# Designing a minibinder against endonuclease lcl3

The target is the TNase-like domain of the probable endonuclease lcl3 from Neosartorya fischeri.

Target sequence: RSLLGQVTSVGDGDNFRIYHTPGGRLAGWGWLPWKKIPTSKKELRDKTVHIRLAGIDAPELAHFGRPEQPFAREAHQWLTSYLLGRRVRAYIHRPDQYQRAVASVYVRRLLDFPPLRRRDVSYEMLKRGLATVYEAKIGAEFGGEAMERKYKKAEWWAKLRGVGLWKD

Starting binder sequence: DDLDPDDFTTEELFAIFKYRADMLFSELNSEERDMLDMDDLFESLLQLSAIFRERAKEDGSALPYYRASQDIIADFLSRYAASQ

Predicted structure:
Amino acid sequence: RSLLGQVTSVGDGDNFRIYHTPGGRLAGWGWLPWKKIPTSKKELRDKTVHIRLAGIDAPELAHFGRPEQPFAREAHQWLTSYLLGRRVRAYIHRPDQYQRAVASVYVRRLLDFPPLRRRDVSYEMLKRGLATVYEAKIGAEFGGEAMERKYKKAEWWAKLRGVGLWKD
Amino acid sequence: DDLDPDDFTTEELFAIFKYRADMLFSELNSEERDMLDMDDLFESLLQLSAIFRERAKEDGSALPYYRASQDIIADFLSRYAASQ
Repeated sequence: RSLLGQVTSVGDGDNFRIYHTPGGRLAGWGWLPWKKIPTSKKELRDKTVHIRLAGIDAPELAHFGRPEQPFAREAHQWLTSYLLGRRVRAYIHRPDQYQRAVASVYVRRLLDFPPLRRRDVSYEMLKRGLATVYEAKIGAEFGGEAMERKYKKAEWWAKLRGVGLWKD
Repeated sequence: DDLDPDDFTTEELFAIFKYRADMLFSELNSEERDMLDMDDLFESLLQLSAIFRERAKEDGSALPYYRASQDIIADFLSRYAASQ
């Protein structure tokens, strides 16, 4: 099952909220006057889905007396610049214990080649060293074993190149 | 890693627009049309048309590209509605 929506806020580097836009742009979302996507917190309250990116764990911002983890601000800033205000497709795997939708999330970039290329957001974060592979039971958080292998390879490659979290 | 539209002339962006519009019309006419691909292509046309509009505010030479993009978008919507 998938949801098509626009990203309205970014939490940490591994979670964000989307406003559900069933039928997408062809159904008028974002350009017809009666299908505006809200931008204020007041209008968005209780109208968004809380997404948790599948298969990865990003450094956490400061929270409940805990200090900000290294690279947490960088991961948050990157994800915000990459997704905020953009349309994404979320393939929901299951709810987590915090009532977030654990999902594989894809975004399309305007000038990408080939033109219909969709980027796996978790994978893109791993490649840049902005997240680590989530240590969980095989297949549980990835949507399948093939995806888990792909993510581990991306993380390994980021470690080898010394990018992001793997500097020094 | 994303290509920046600001690195392209309006003419270059319109060539991309036309290419993607051709893809969209091809999907519309396909017996196995993919509604997700159509929606993605349509959004691409909307985004590029918005760039032409913004450029036309500062440089009148972009105005014909904006008008052409709106004509093409309107043509698609008309055919899409007729195909229901």

Every structure here, and every gain, loss or lack of change in binding, is a computational estimate rather than a measurement.

## Helix 2 and the target's arginines

What does Gln47Glu in the binder do to the predicted strength of the complex?

Result: Strengthens it greatly. Gln47, on binder helix 2, rests against target Leu110. Glutamate keeps that contact and adds salt bridges to target Arg86 and Arg108, while binder Glu43 also reaches Arg108. The side chain hardly changes size, so the gain probably comes from placing negative charge among arginines. This mutant becomes the working design.

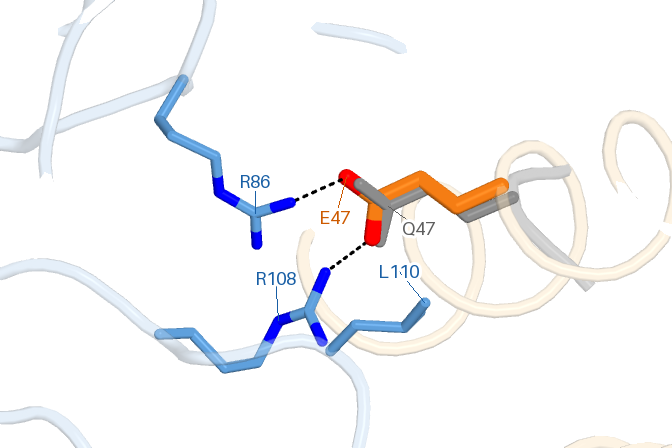
Gln47Glu beside target Arg86, Arg108 and Leu110, with the old side chain gray, the new one orange and target residues blue. Here and below, any dashes link polar atoms that lie close in one sampled model; the text follows the consensus of the predictions, so the two can differ.

Is binding lost with Met23Trp + Glu43Trp + Leu48Val?

Result: Yes, predicted binding declines sharply. In the working design, Met23 touches target Pro115 and Leu116, Glu43 pairs with target Arg25, Arg87 and Arg108, and Leu48 meets target Leu110. The mutant cannot be placed reliably on the target. The bulky tryptophans may not fit, but no single mutation can be blamed.

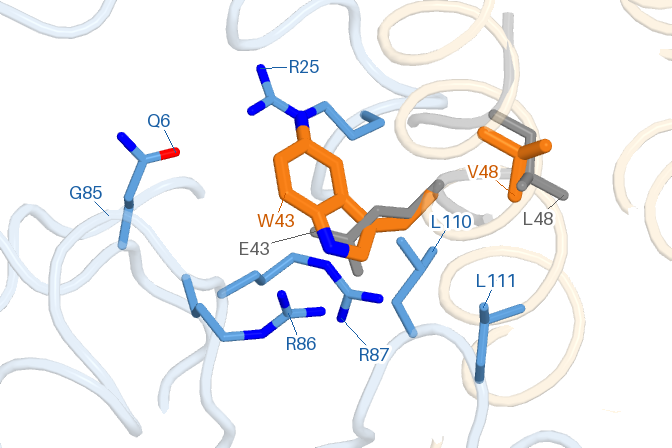
Glu43Trp + Leu48Val with target Arg25, Arg86, Arg87 and Leu110.

Tighter or looser binding after Asp22Lys + Asp39Glu + Glu43Ser?

Result: Much looser, by prediction. Ser43 trades salt bridges to target Arg25, Arg87 and Arg108 for a hydrogen bond to Arg87. Glu39 keeps aspartate's salt bridge to Arg87 and its hydrogen bonds to the target backbone at Arg25 and Leu26. Binder position 22 has no lasting contact either way. Reduced negative charge may contribute, though the mutations' effects cannot be separated.

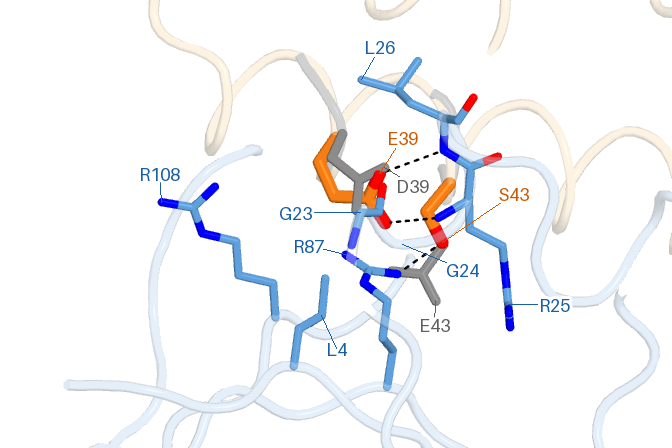
Asp39Glu + Glu43Ser near target Arg25, Leu26, Arg87 and Arg108.

## Around the target loop from Arg108 to Arg119

Does Pro5Glu + Arg20Tyr + Glu43Thr bind less or more avidly than the working design?

Result: About equally avidly, as modelled. Glu5 largely gives up proline's contact with target Leu111. On binder helix 1, Arg20 hydrogen-bonds to the backbone of target Leu110 and Asp112 but sits near the target's positive Arg108. Tyr20 removes that like-charge pairing and bonds to the Leu111 backbone instead. Thr43 loses glutamate's salt bridges but hydrogen-bonds to target Arg87. Gains and losses may cancel.

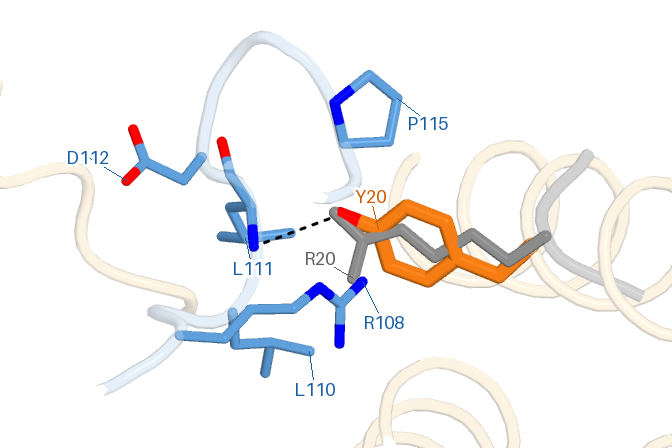
Arg20Tyr beside target Arg108, Leu110, Leu111, Asp112 and Pro115.

What is the expected binding outcome of Arg20Tyr + Leu36Asp?

Result: Probably slightly improved binding. Tyr20 again bonds to the backbone of target Leu111 and stays against target Pro115. On helix 2, Leu36 merely lies against target Arg89 and Arg118, whereas Asp36 forms a salt bridge with Arg89. Either mutation could improve the charge match, and both enter the working design.

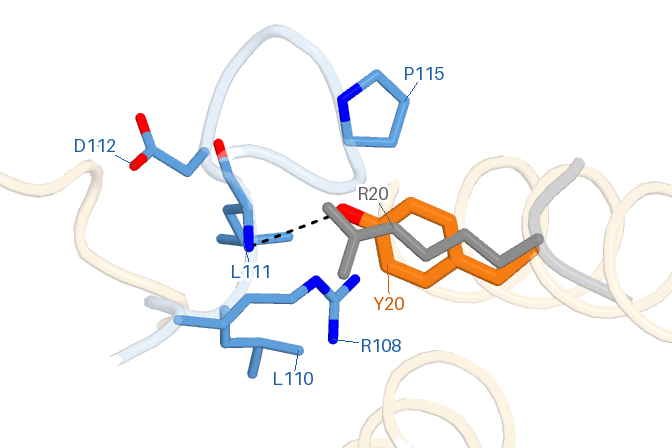
Arg20Tyr with target loop residues including Leu111 and Pro115.

Does Thr10Ile + Tyr19Ile + Asp37Lys favour binding or disfavour it?

Result: Neither, the prediction suggests. Binder position 10 makes no stable contact, and Ile19 loses tyrosine's contact with target Pro115. Lys37 still touches target Leu116 but cannot pair with target Arg118. Binder Asp40 also lets go of Arg118, while it and Glu43 gain salt bridges to target Arg108, which may compensate. The mutations are not kept.

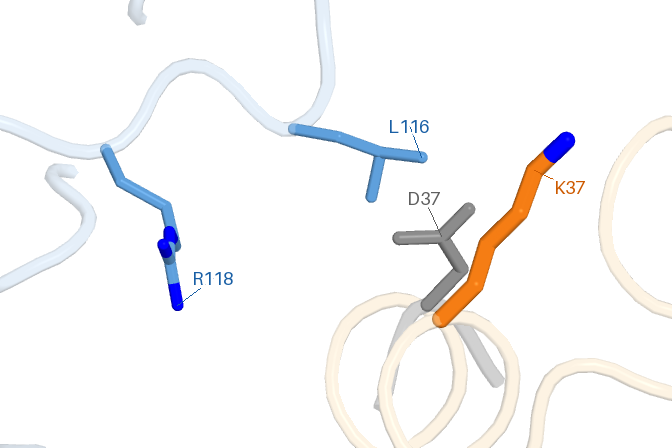
Asp37Lys beside target Leu116 and Arg118.

What does Asp2Glu do to the computed strength of the complex?

Result: Nothing notable. In the binder's opening loop, either acid forms a salt bridge with target Arg109. The longer glutamate also lies against that arginine, apparently to little effect, so Asp2 stays.

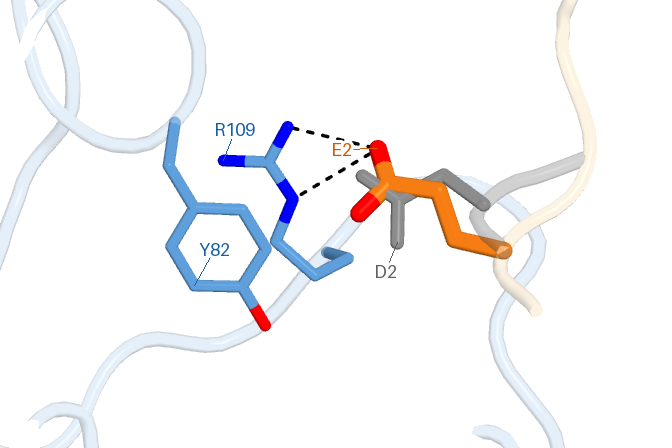
Asp2Glu near target Tyr82 and Arg109.

Is binding lost with Tyr20Arg + Glu43Asp + Tyr80Phe?

Result: No, a slight gain is predicted. Restored Arg20 regains its hydrogen bonds to the backbone of target Leu110 and Asp112, along with its closeness to target Arg108. Asp43 keeps the salt bridges to target Arg25 and Arg87 and adds Arg108. On helix 3, Phe80 touches target Leu26 as tyrosine does. The shorter acid may suit this arginine cluster, but its effect is not isolated. All three mutations are carried forward.

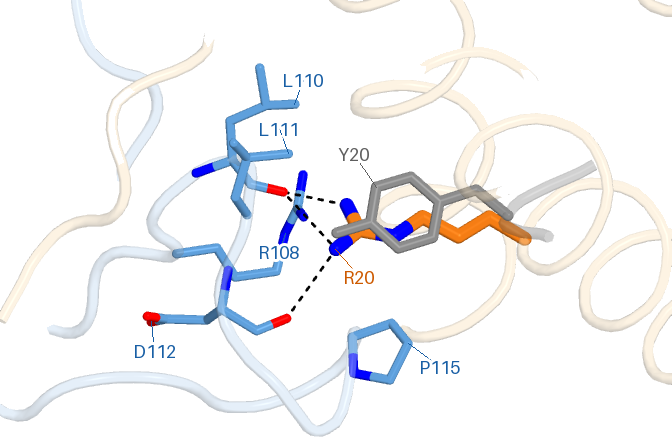
Tyr20Arg beside target Arg108, Leu110, Asp112 and Pro115.

## The surface around target Arg25 and Arg87, and its neighbours

Tighter or looser binding after Arg20Tyr + Asp39Glu + Asp43Thr?

Result: Looser, as computed. Thr43 still touches target Arg25 but loses the salt bridges to Arg25, Arg87 and Arg108. Glu39 retains aspartate's polar contacts, and Tyr20 moves its hydrogen bonding to target Leu111. The lost charge at binder position 43 is a possible cause, although an earlier combination tolerates threonine there.

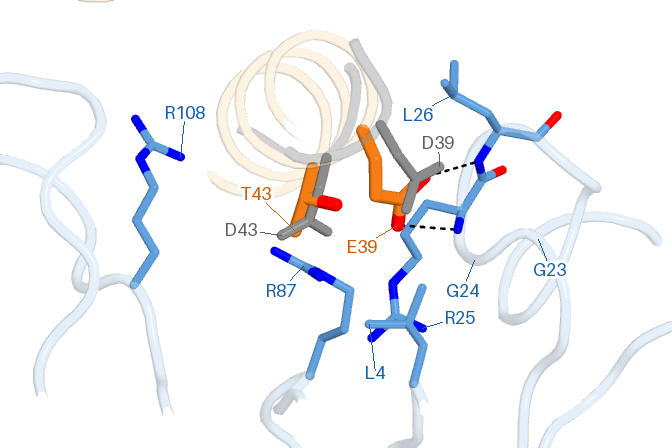
Asp39Glu + Asp43Thr near target Arg25, Leu26, Arg87 and Arg108.

Would you expect the Ile16Val mutant to bind less or more avidly than the working design?

Result: About equally avidly, by prediction. Both side chains, on helix 1, only graze target Leu111, so trimming a carbon probably removes little from the interface. Ile16 stays.

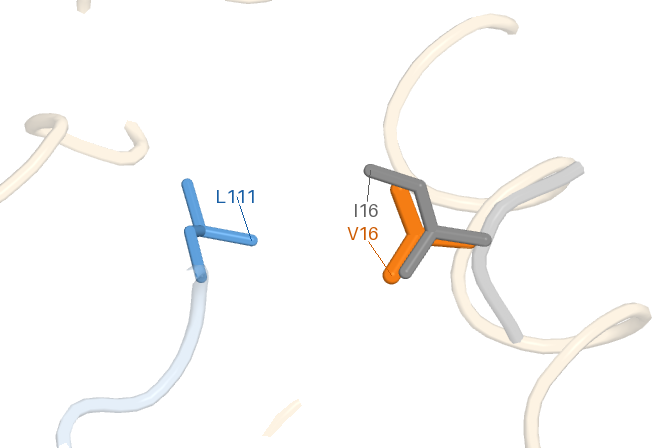
Ile16Val beside target Leu111.

What is the expected binding outcome of Asp39Glu + Ala68Asp?

Result: Probably diminished binding. Glu39 keeps the backbone hydrogen bonds and the salt bridge to target Arg87, but its packing moves off target Leu26 and onto Leu4 and Arg87. Binder Leu46 and Phe80 lose touch with target Trp31 and Leu26, respectively. Position 68, on helix 3, has no lasting target contact. The longer acid may disturb nearby packing, though Asp68 could also affect the binder's own fold.

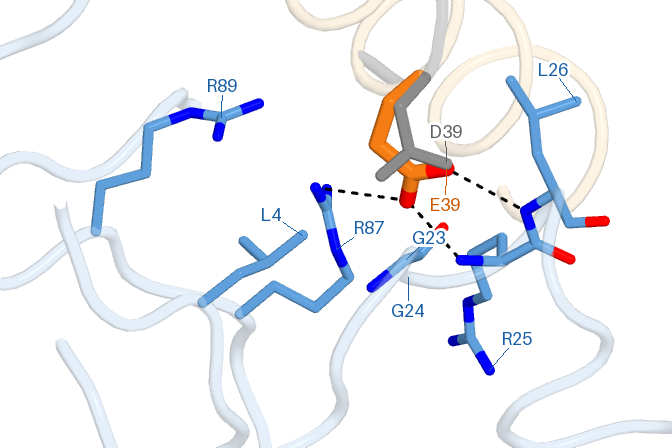
Asp39Glu with target Leu4, Gly24, Arg25, Leu26 and Arg87.

Does Asp36Glu + Glu58Lys + Phe80Leu favour binding or disfavour it?

Result: Neither, it seems from the model. Glu36 preserves the salt bridge to target Arg89, and binder position 58 does not engage the target. Leu80 only brushes target Leu26, and binder Asp43 loses its pairing with target Arg87. Either acid appears to serve at position 36, and the working design is unchanged.

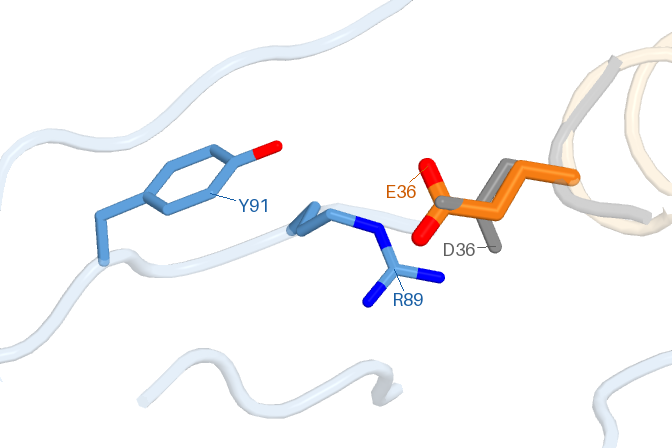
Asp36Glu beside target Arg89 and Tyr91.

What does Arg20Tyr + Asp39Glu + Asp43Ser do to the modelled strength of the complex?

Result: Nothing notable. Ser43 loses aspartate's salt bridges but stays against target Arg25 and Arg87 and hydrogen-bonds to the latter. Glu39 keeps its polar contacts, Tyr20 bonds to the backbone of target Leu110, and binder Ser44 gains a hydrogen bond to target Arg108. These bonds may explain why serine fares better than threonine in the otherwise identical mutant. Nothing is carried forward.

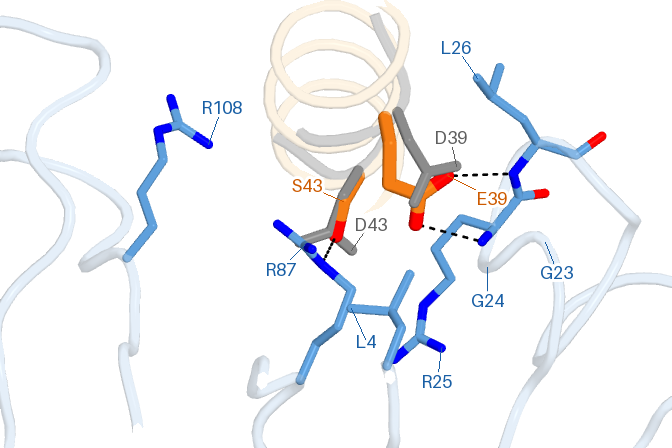
Asp39Glu + Asp43Ser near target Arg25, Leu26, Arg87 and Arg108.

Is binding lost with Arg20Tyr + Asp39Glu + Ser49Leu?

Result: No, it is predicted to be preserved. Glu39 gives up the backbone hydrogen bonds to target Arg25 and Leu26 and moves its salt bridge from target Arg87 to Arg89. Tyr20 bonds to the backbone of target Leu111, and binder position 49 has no regular partner on the target. The contacts do not explain why this rearrangement costs so little. The working design stands.

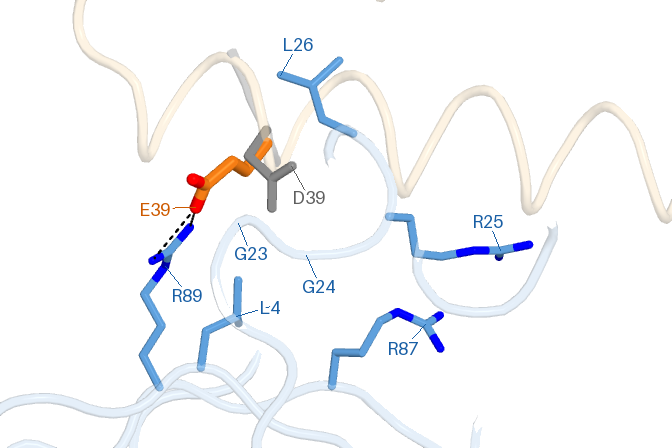
Asp39Glu with target Gly23, Arg25, Leu26, Arg87 and Arg89.

Tighter or looser binding after Glu47Asp + Phe80Leu?

Result: Neither, really, in the prediction. The shorter Asp47 leaves target Arg86 and Leu110 and pairs with target Arg25, while Leu80 again makes only faint contact with target Leu26. With several arginines within reach, an acid at position 47 can apparently change partners. Glu47 and Phe80 stay.

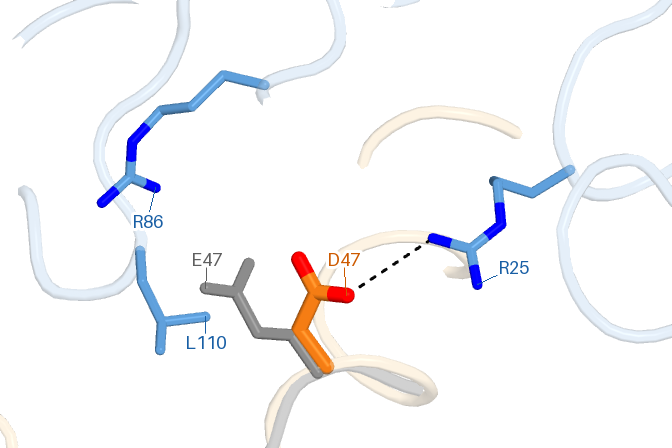
Glu47Asp beside target Arg25, Arg86 and Leu110.

## The middle of helix 2

Does Asp40Gln + Asp43Ser bind less or more avidly than the working design?

Result: Less avidly, as modelled. Asp40 forms salt bridges with target Arg87 and Arg118, and its backbone hydrogen-bonds to target Arg108. Gln40 exchanges these for a hydrogen bond to Arg87 and contact with target Leu116, while Ser43 merely touches target Arg25. Removing both charges probably leaves this positive patch poorly matched.

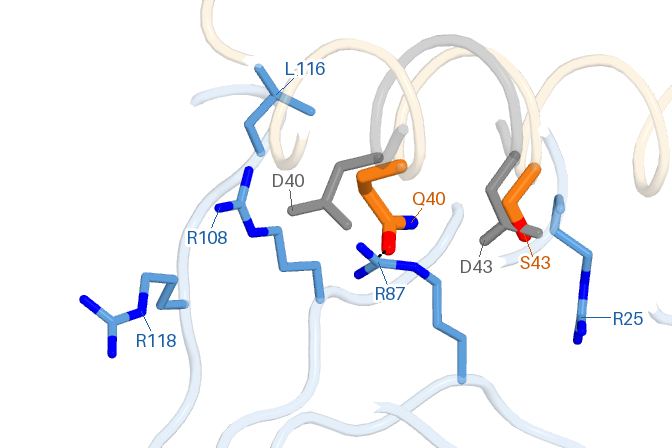
Asp40Gln + Asp43Ser near target Arg25, Arg87, Arg108 and Arg118.

What is the expected binding outcome of Asp39Glu + Asp43Thr?

Result: Probably greatly diminished binding. Glu39 loses the hydrogen bond to the backbone of target Leu26, and Thr43 replaces aspartate's salt bridges with a hydrogen bond to target Arg87. Binder Tyr19 also leaves target Pro115. The same pair costs less when accompanied by Arg20Tyr, suggesting that tyrosine cushions the loss, perhaps by removing positive charge near target Arg108.

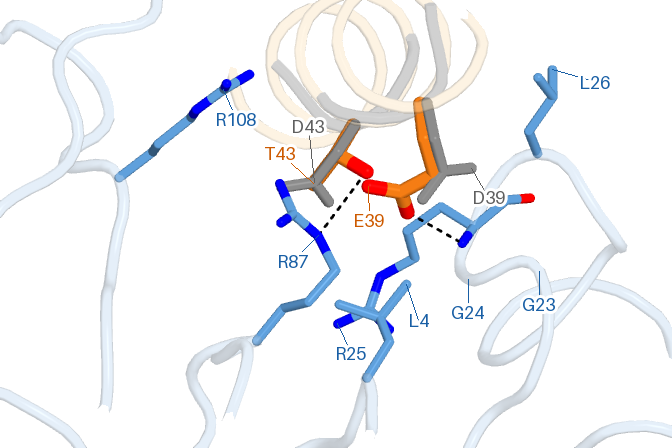
Asp39Glu + Asp43Thr with target Leu4, Arg25, Leu26, Arg87 and Arg108.

Does Asp37Met + Asp40Gln + Leu41Met favour binding or disfavour it?

Result: Strongly disfavours it, by prediction. Met37 loses the salt bridge to target Arg118, and Gln40 loses those to target Arg87 and Arg118. All three new side chains touch target Leu116, and Met41 also reaches target Pro115. This packing apparently cannot replace the charge pairing, although each mutation's share is unknown.

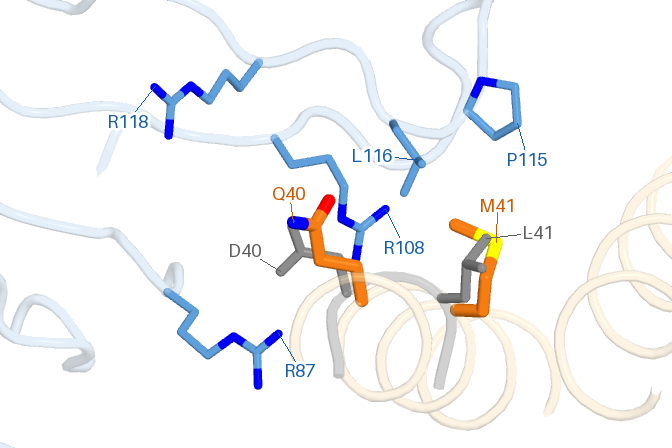
Asp40Gln + Leu41Met beside target Arg87, Arg108, Pro115, Leu116 and Arg118.

What does Phe42Tyr do to the predicted strength of the complex?

Result: Weakens it. Phe42 nestles against target Arg25, Leu26 and Trp31. Tyrosine loses the Trp31 contact, as do binder Leu46 and Leu77, and Leu46 also leaves Arg25. The added hydroxyl probably fits poorly in this largely nonpolar cluster and disturbs its packing.

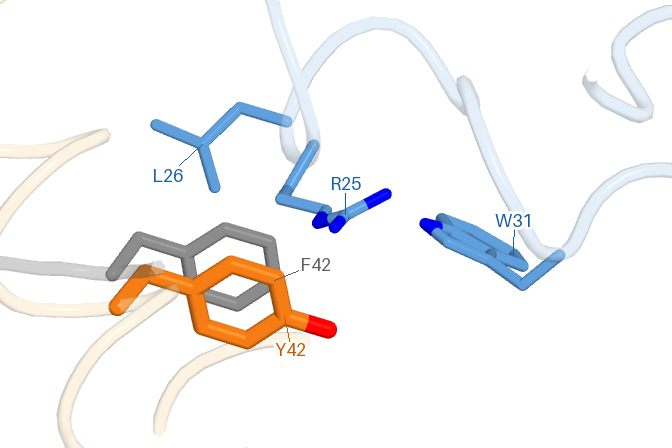
Phe42Tyr beside target Arg25, Leu26 and Trp31.

## The whole interface

The best design overall carries Leu36Asp + Glu43Asp + Gln47Glu + Tyr80Phe, with position 20 back at its original arginine. It is predicted to bind far better than the starting binder, and its interface is modelled with confidence.

Final binder sequence: DDLDPDDFTTEELFAIFKYRADMLFSELNSEERDMDDMDDLFDSLLELSAIFRERAKEDGSALPYYRASQDIIADFLSRFAASQ

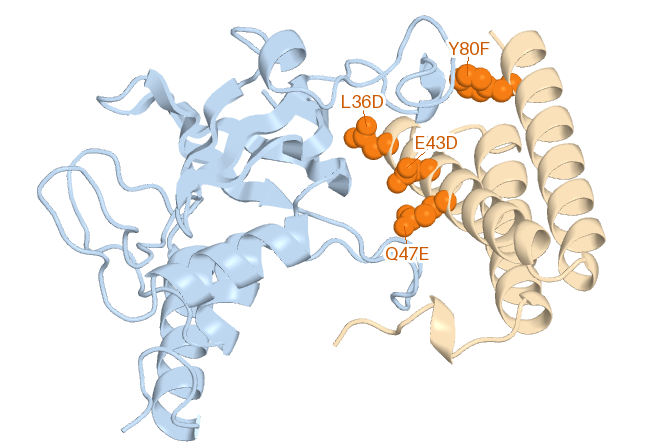
The final complex, with the target pale blue, the binder pale orange and side chains that differ from the start as orange spheres.

The predictions favour an acidic face on binder helix 2, set against the target's arginines. The clearest case is position 47, where glutamate alone brings a large predicted gain. Either acid appears acceptable there and at position 36, opposite target Arg89. Aspartate is the favoured choice at binder positions 39, 40 and 43, around target Arg87, although that evidence comes from combined mutations.

Nonpolar contacts flank these charges. Binder Phe42, Leu46, Phe76, Leu77 and Phe80 cover target Leu26 and Trp31. Binder Leu3, Pro5, Phe8 and Leu13 gather around target Leu111, while binder Tyr19, Met23, Leu41 and Leu48 meet the target loop at Leu110, Pro115 and Leu116. Many of these are supported by modelled contacts alone. At binder position 20, arginine or tyrosine can hydrogen-bond to that loop's backbone.

The predictions argue against adding a hydroxyl to Phe42, neutralising Asp40 together with a neighbouring acid, or combining tryptophans at 23 and 43 with valine at 48. Glutamate at 39 and serine or threonine at 43 are tolerated in some combinations, all containing Tyr20, but no mutant carrying them improves predicted binding.